Q: The target is a PqqD family protein from Bacteria candidate phyla: MNEPISLASRIAIREDVLSRDLDGELVLLDLRTGVYCSLDPLGTRIWTLTQEGRPLADVVRLVVEEYEITPERFSADLLSFVSSMREKGLVQVDPAPPR

The starting antibody Fv, numbered sequentially along each chain, is: VH: EVQLVESGGGLVQPGGSLRLSCAASGFSSGSQYMHWVRQAPGKGLEWVASIERNGSKTYYADSVKGRFTISADTSKNTAYLQMNSLRAEDTAVYYCARGGPFFNNDGDLYYWGQGTLVTVSS VL: DIQMTQSPSSLSASVGDRVTITCRASQSIIDELAWYQQKPGKAPKLLIYSFGGLKSGVPSRFSGSRSGTDFTLTISSLQPEDFATYYCQQGLSRPATFGEGTKVEIK

The two are predicted to dock like this:
């Protein structure tokens, strides 16, 4: 199911995905499929922030405070990143619950 | 937006040297690696070399090892390819390329320059 | 080195046809397969990453799939602007290697 990803979305790591920090770069491995990826330092930071249960909008706010990037540009890159992670089968994307 | 511009191509005799540059501009949200990929006239794509942005890790195709040296100047956001002992088979369009944001892989080349032609001919 | 065997080397098809291009890796590359489109005189453009992920702005008629070490690019309904050469690339191990390319010609 390709539900739209938005800044209100939250992501969760799938249960069978292992992560290991190797010299500040995170490596993810899906034990069921063997799907594997390596994240650069910014990708690792994003991953860490999303695993705290934050909506993606909070991730944008925090990263923009730490890096020289506009919120608009980073938001597009973040949504592309999350889409890639979902396509790899490494995360599930939940829409924001109504408040 | 990342933009890549190659320069330094031209005509050179066999045994000669050229230095290619790849200047990246725009906000850097791509991979830590910069790559050179070449394409001989009428032929396919061939990976040539890669460098981590901080300069600490470099990788080369067997066809160029010992003759080409990739380097980077992080203060200028520029990668270089020093090509020595050039041969006719090195004739190609040389592209620089960079992966997408957040991933540390040599594939998924999101950003490409328009290429610079190197012709090695007597 | 991981070899990428791409087939066919060329094909001709009519607008509206379903086109498939295959790429086989000489050993496991997991999901680290990308597809590129290149038009004459232009730099390649990324279409598909991680064998099946569609890059933003790429038409939905493009799709990718994997079965073991066999990867397939499908164009569900060929359009005139799809005339190009297509390359696969593995990104799992160095040297990152490309397939030899498939030239798609419109009849």
């Amino acid at each position: 199911m390709n539900e739209p990803i938005s800044l209100a979305s939250r992501i969760a790591i799938r249960e069978d995905v292992l992560s290991r920090d190797l010299d500040g770069e995170l490596v993810l491995l899906d034990l069921r499929t063997g799907v594997y990826c390596s994240l650069d330092p910014l990708g690792t930071r994003i991953w860490t922030l999303t695993q705290e249960g934050r909506p993606l909008a909070d991730v944008v706010r925090l990263v923009v405070e730490e890096y020289e990037i506009t919120p608009e540009r980073f938001s597009a890159d973040l949504l592309s990143f999350v889409s890639s992670m979902r396509e790899k089968g490494l995360v599930q994307v939940d829409p924001a619950p109504p408040r | 937006e990342v933009q890549l511009v190659e320069s330094g191509g031209g005509l050179v005799q066999p045994g000669g040297s050229l230095r290619l540059s790849c200047a990246a501009s725009g906000f850097s949200s791509g991979s830590q690696y910069m790559h050179w990929v070449r394409q001989a006239p009428g032929k396919g794509l061939e990976w040539v070399a890669s460098i981590e942005r901080n300069g600490s890790k470099t990788y080369y195709a067997d066809s160029v090892k010992g003759r080409f040296t990739i380097s980077a100047d992080t203060s200028k956001n520029t990668a270089y390819l020093q090509m020595n002992s050039l041969r006719a088979e090195d004739t190609a369009v040389y592209y620089c390329a960079r992966g997408g944001p957040f991933f540390n892989n040599d594939g998924d080349l999101y950003y490409w320059g328009q290429g610079t032609l190197v012709t090695v001919s007597s | 080195d991981i070899q990428m065997t791409q087939s066919p080397s060329s094909l001709s098809a009519s607008v509206g046809d379903r086109v498939t291009i295959t790429c086989r890796a000489s050993q496991s590359i997991i999901d680290e397969l990308a597809w590129y489109q290149q038009k004459p005189g232009k730099a390649p453009k990324l279409l598909i990453y991680s064998f099946g992920g569609l890059k933003s702005g790429v038409p939905s008629r493009f799709s990718g799939s994997r079965s073991g070490t066999d990867f397939t690019l499908t164009i569900s309904s060929l359009q005139p602007e799809d005339f190009a050469t297509y390359y696969c690339q593995q990104g799992l191990s160095r040297p990152a290697t490309f397939g030899e390319g498939t030239k798609v010609e419109i009849k």

A: All structures and changes in binding here are predictions, not measurements.

Q: What does VH p.Ser29Ile/p.Phe102Tyr do to the starting design, our reference?

A: VH Ser29, in CDR-H1, has no steady contact. VH Phe102, in CDR-H3, bonds backbone to backbone with target Asp40 and packs against target Leu42, Gly43, Ile46, Phe74, Asp77 and Phe81. The pair is predicted to impair binding, and no reliable pose emerges. That largely hydrophobic pocket may reject a hydroxyl, though neither mutation is isolated.

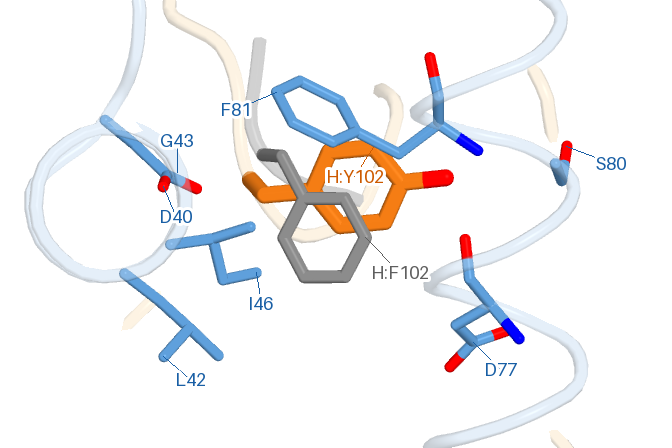
VH p.Phe102Tyr overlaid on the reference pose near target Asp40, Leu42 and Phe81, with the old side chain gray, the new orange and target residues blue. The close-ups each come from a single predicted structure, whose polar contacts are dashed; some don't hold up in repeat predictions, and the text doesn't count them.

Q: And VH p.Gly30Val/p.Phe102Trp?

A: VH Gly30, in CDR-H1, grazes target Asp40, while VH Phe102 occupies the pocket. This variant is predicted to bind more weakly. Its placement is uncertain; tryptophan may be too bulky, or valine may strain the loop.

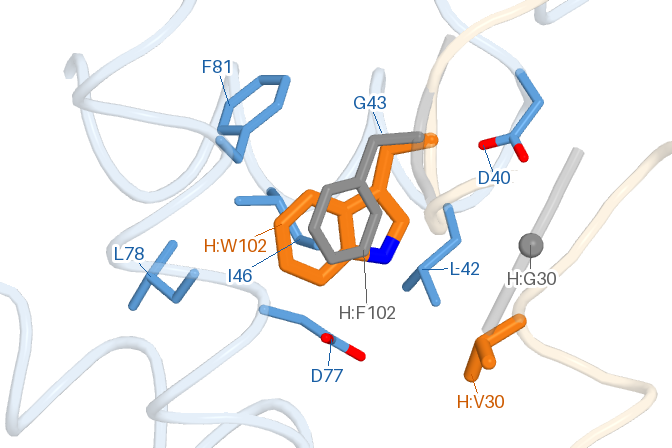
VH p.Gly30Val/p.Phe102Trp with target Asp40, Leu42, Ile46 and Phe81.

Q: What about VL p.Glu32Tyr, in CDR-L1?

A: The glutamate forms a salt bridge with target Lys88. Predicted binding is essentially unchanged, so the reference stays. Tyrosine rests against target Tyr36, perhaps offsetting the lost charge pair.

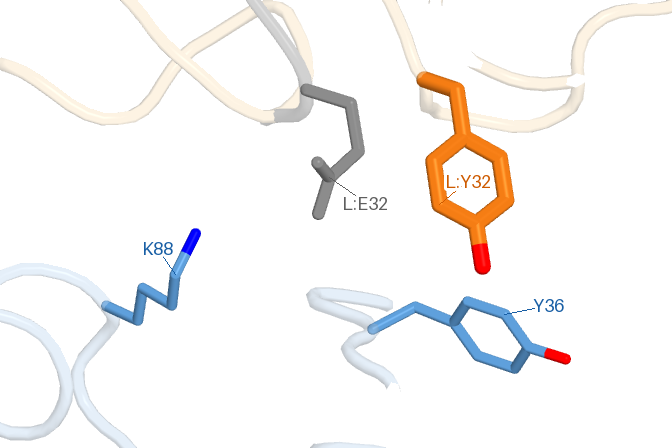
VL p.Glu32Tyr with target Tyr36 and Lys88.

Q: How does VH p.Asn104Val with VL p.Ile30Ser fare?

A: VH Asn104, in CDR-H3, hydrogen-bonds to target Glu25, pairs backbones with target Ser38 and packs against target Asp40. VL Ile30, in CDR-L1, touches target Gly34. The result is a predicted loss, without a dependable pose. Valine cannot hydrogen-bond through its side chain and serine offers less packing, so either could contribute.

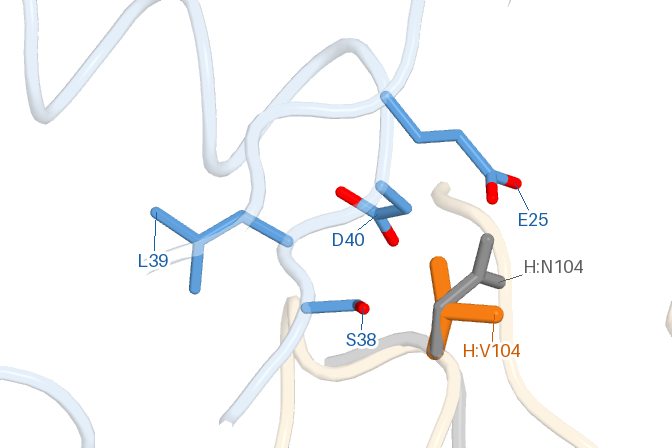
VH p.Asn104Val with target Glu25, Ser38, Leu39 and Asp40.

Q: And VH p.Phe102Val alone?

A: It replaces the ring in the pocket between target Leu42 and Phe81, and is predicted to impair binding. The complex cannot be placed with confidence. Valine is hydrophobic too, but probably too short to fill the space.

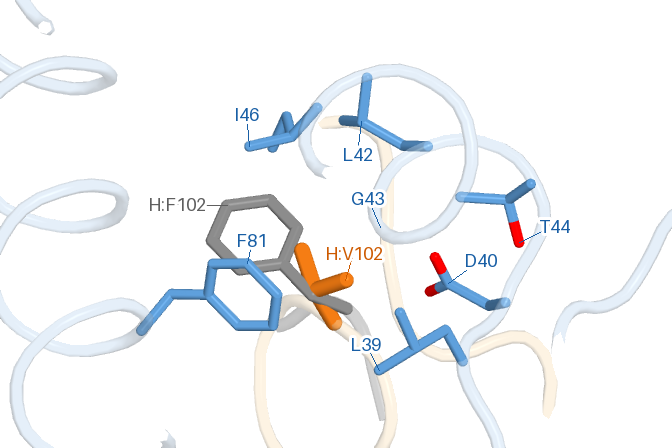
VH p.Phe102Val overlaid on the reference pose near target Leu42, Ile46 and Phe81.

Q: What happens with VL p.Tyr49Ala/p.Gly53Ser?

A: Framework VL Tyr49 packs against target Ser84, and VL Gly53, in CDR-L2, brushes target Glu87. Together the mutations are predicted to improve binding, and this becomes the reference. Neither new residue makes steady contact. VL Asp31 loses target Val35 and VL Ser50 loses target Lys88, but VH Asn105 gains packing and a hydrogen bond to the backbone of target Ser38. Removing the ring may let the Fv settle differently.

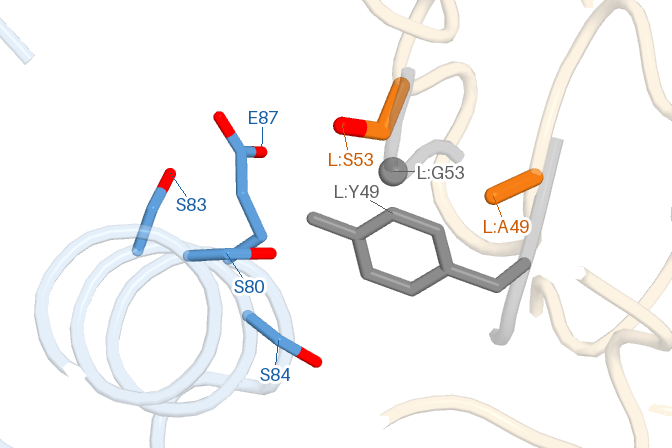
VL p.Tyr49Ala/p.Gly53Ser with target Ser80, Ser84 and Glu87.

Q: What about VH p.Arg53Gly/p.Tyr111Arg with VL p.Phe51Leu/p.Leu92Ile?

A: VH Arg53, in CDR-H2, forms a salt bridge with target Glu25, and VH Tyr111, in CDR-H3, skims target Arg73. VL Phe51, in CDR-L2, packs against target Val35, Glu87 and Lys88; VL Leu92, in CDR-L3, has no steady partner. A large loss is predicted, with no trustworthy pose. Losing the salt bridge or the VL Phe51 ring could be responsible, as could repulsion from target Arg73.

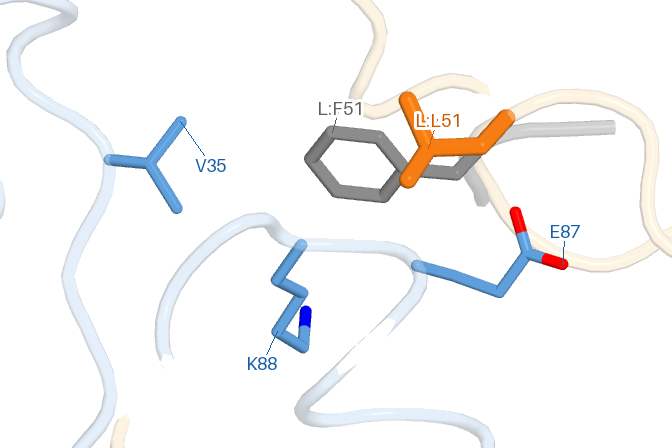
VL p.Phe51Leu overlaid on the reference pose near target Val35, Glu87 and Lys88.

Q: And VH p.Ser31Tyr/p.Glu52Arg?

A: VH Ser31, in CDR-H1, lies against target Asp40; VH Glu52, in CDR-H2, has no steady contact in this reference. The variant is predicted to bind more weakly. Arginine forms salt bridges with target Asp23 and Glu25, and tyrosine grazes target Asp77. However, VH Asn104 and Asn105 lose hydrogen bonds to the backbone of target Leu39 and Ser38, respectively, which may outweigh the new charge pairs.

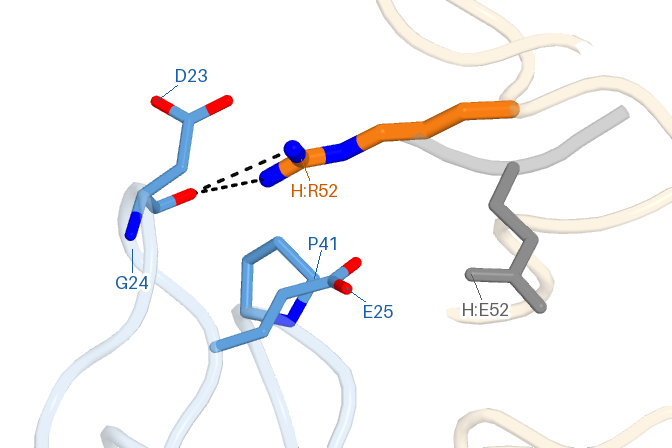
VH p.Glu52Arg near target Asp23, Glu25 and Pro41, with the reference overlaid on the variant's pose.

Q: How about VH p.Phe27Leu/p.Phe102Tyr/p.Phe103Lys/p.Asn105Arg?

A: VH Phe27, in CDR-H1, makes no steady contact. In CDR-H3, VH Phe102 fills its pocket, VH Phe103 packs against target Cys37, Leu39, Phe81, Ser84, Met85 and Lys88, and VH Asn105 lines target Tyr36 to Ser38. The set is predicted to impair binding severely, leaving the pose unresolved. Putting lysine into a mostly hydrophobic site is one plausible cause.

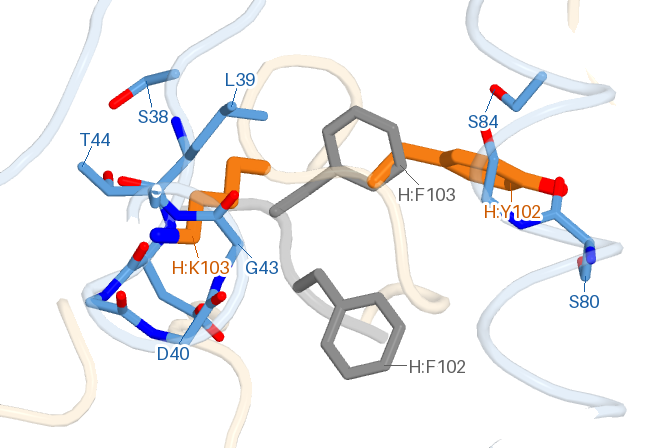
VH p.Phe102Tyr/p.Phe103Lys overlaid on the reference pose near target Leu39, Leu42 and Phe81.

Q: What does VH p.Ser31Tyr do by itself?

A: The serine packs against target Asp40, and replacing it brings a predicted loss. Tyrosine hydrogen-bonds to target Asp77, and VL Phe51 gains target Tyr36, but VH Asn105 again loses target Ser38. The larger ring may shift the binder away from that strand.

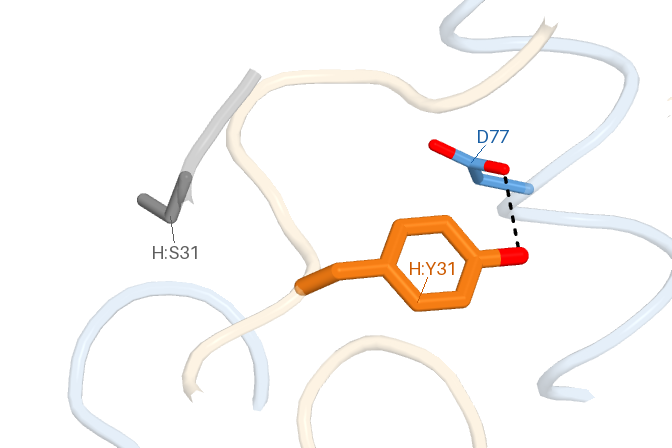
VH p.Ser31Tyr near target Asp77, with the reference overlaid on the variant's pose.

Q: And VH p.Ser31Tyr/p.Asn105Asp with VL p.Asp31Asn/p.Glu32Tyr?

A: VH Ser31 touches target Asp40, and VH Asn105 lines the strand at target Ser38. In CDR-L1, VL Asp31 has no steady partner, while VL Glu32 now only brushes target Tyr36 and Lys88. This combination is predicted to bind more tightly and becomes the reference. VH Asp105 grazes target Ser38, VL Tyr32 grazes target Val35 and Tyr36, and the other two make no steady contact. These contacts do not explain the gain, and no single mutation can take the credit.

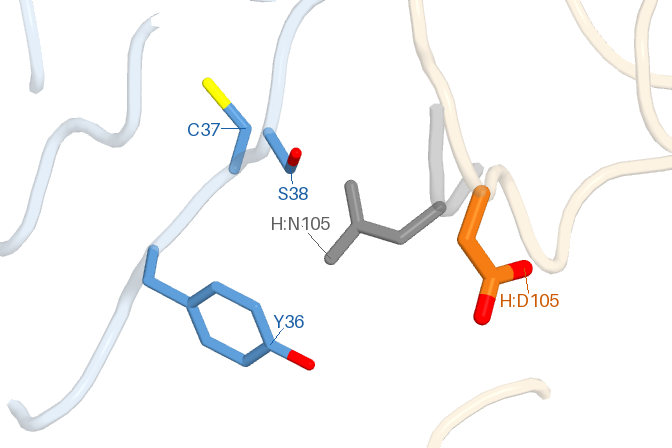
VH p.Asn105Asp with target Tyr36, Cys37 and Ser38.

Q: What about VH p.Arg53Met/p.Phe103Trp?

A: VH Arg53 now only skims target Pro41, while VH Phe103 sits between target Leu39 and Met85. The predicted loss is large. Methionine finds no steady partner, and tryptophan keeps most contacts but trades target Ser84 for Lys88. Despite new contacts elsewhere, VH Asn104 loses its bond to the backbone of target Leu39, so the bigger ring may displace CDR-H3.

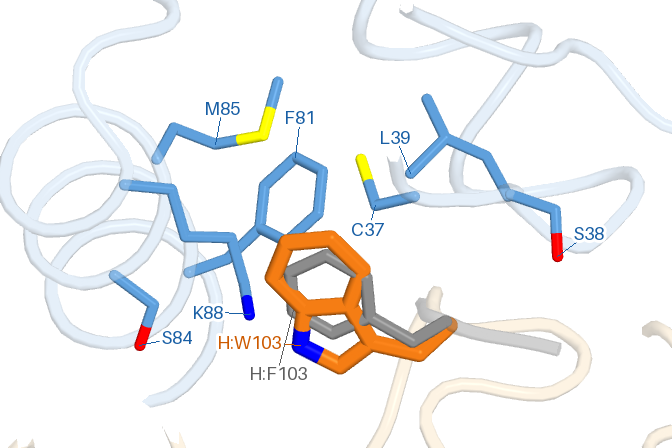
VH p.Phe103Trp with target Cys37, Leu39, Phe81 and Met85.

Q: And VH p.Ser29Gly/p.Phe102Leu with VL p.Phe51Leu/p.Gly52Glu?

A: VH Ser29 brushes target Asp40 and Leu42, both phenylalanines keep their earlier contacts, and VL Gly52, in CDR-L2, has no steady partner. This variant is predicted to bind far more weakly, with no convincing pose. The leucines may not reproduce the rings' packing, though the other mutations could contribute.

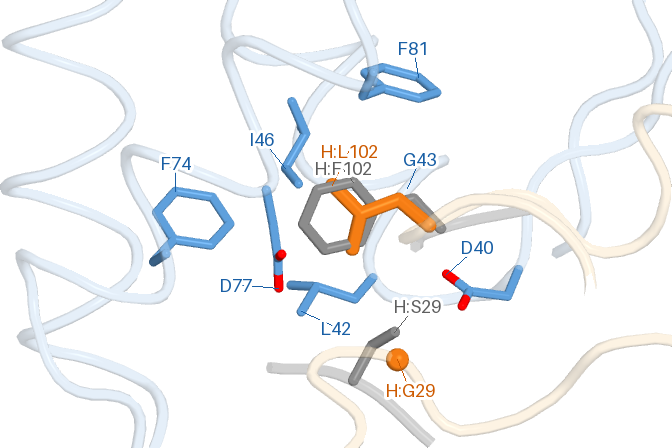
VH p.Ser29Gly/p.Phe102Leu with target Asp40, Leu42, Phe74 and Phe81.

Q: What does VH p.Gly100Leu do?

A: This CDR-H3 glycine makes no steady contact. A large gain is predicted, making this variant the reference. Leucine packs against target Ser80; VH Ser28 gains a backbone hydrogen bond to target Asp77, and VL Ile30 meets target Val35. Leucine probably fills empty space beside the helix and may stiffen the loop.

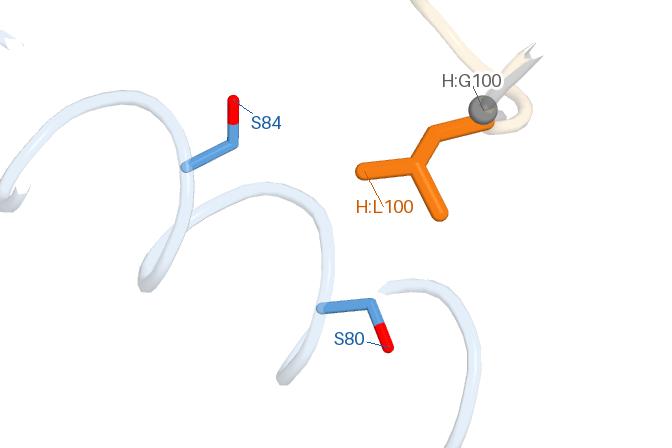
VH p.Gly100Leu with target Ser80 and Ser84.

Q: And VH p.Gly30Lys/p.Phe103Met with VL p.Phe51Ser/p.Ser53Asn?

A: VH Gly30 grazes target Asp40, and VH Phe103 spans strand and helix. VL Phe51 covers target Val35, Glu87 and Lys88, and VL Ser53 now touches target Glu87. The set is predicted to impair binding greatly. Methionine loses target Cys37, Leu39 and Ser84, VH Lys30 and VL Ser51 lack steady contacts, and VL Asn53 keeps target Glu87. Lost aromatic packing likely outweighs a new salt bridge from VH Asp108 to target Lys88.

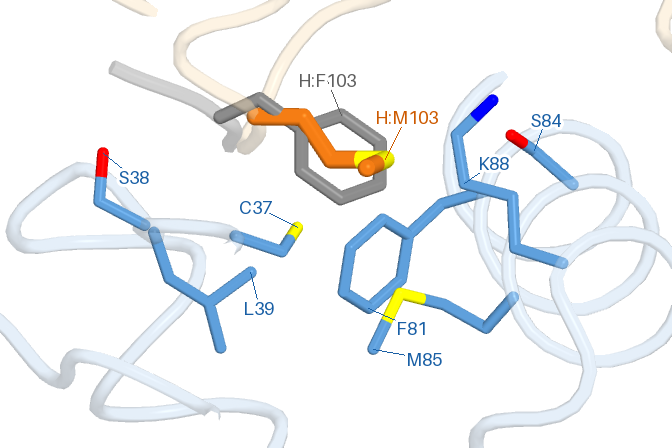
VH p.Phe103Met with target Cys37, Leu39, Phe81 and Met85.

Q: Which design comes out best?

A: The one carrying VH p.Ser31Tyr/p.Gly100Leu/p.Asn105Asp and VL p.Asp31Asn/p.Glu32Tyr/p.Tyr49Ala/p.Gly53Ser. It has a confidently modelled interface and is predicted to bind far more tightly than the start: VH: EVQLVESGGGLVQPGGSLRLSCAASGFSSGYQYMHWVRQAPGKGLEWVASIERNGSKTYYADSVKGRFTISADTSKNTAYLQMNSLRAEDTAVYYCARGLPFFNDDGDLYYWGQGTLVTVSS VL: DIQMTQSPSSLSASVGDRVTITCRASQSIINYLAWYQQKPGKAPKLLIASFGSLKSGVPSRFSGSRSGTDFTLTISSLQPEDFATYYCQQGLSRPATFGEGTKVEIK

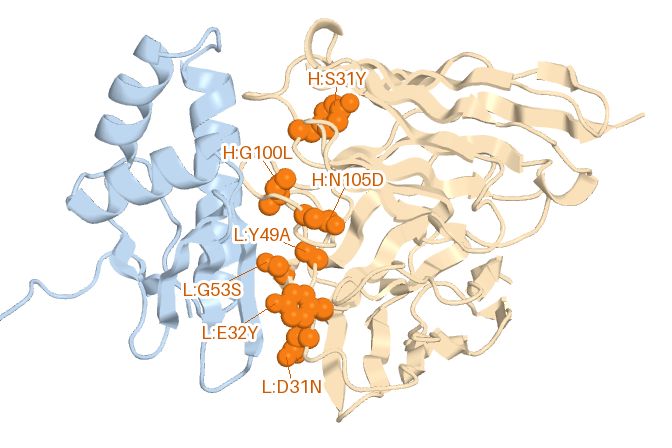
The final complex, with the target pale blue, the binder pale orange and mutated side chains as orange spheres.

Q: What does this target want from a binder?

A: The predictions favor CDR-H3 carrying the interface: VH Phe102 in the helical pocket, VH Phe103 between target Leu39 and Met85, VH Leu100 against target Ser80, and polar VH Asn104 bonding to target Glu25 and the strand at Ser38 and Leu39. At the edge, they favor keeping aromatic VL Phe51 over target Val35, Glu87 and Lys88.

They argue against replacing these phenylalanines, although only VH p.Phe102Val isolates that effect, and against adding salt bridges or bulk at the expense of hydrogen bonds to the target's strand.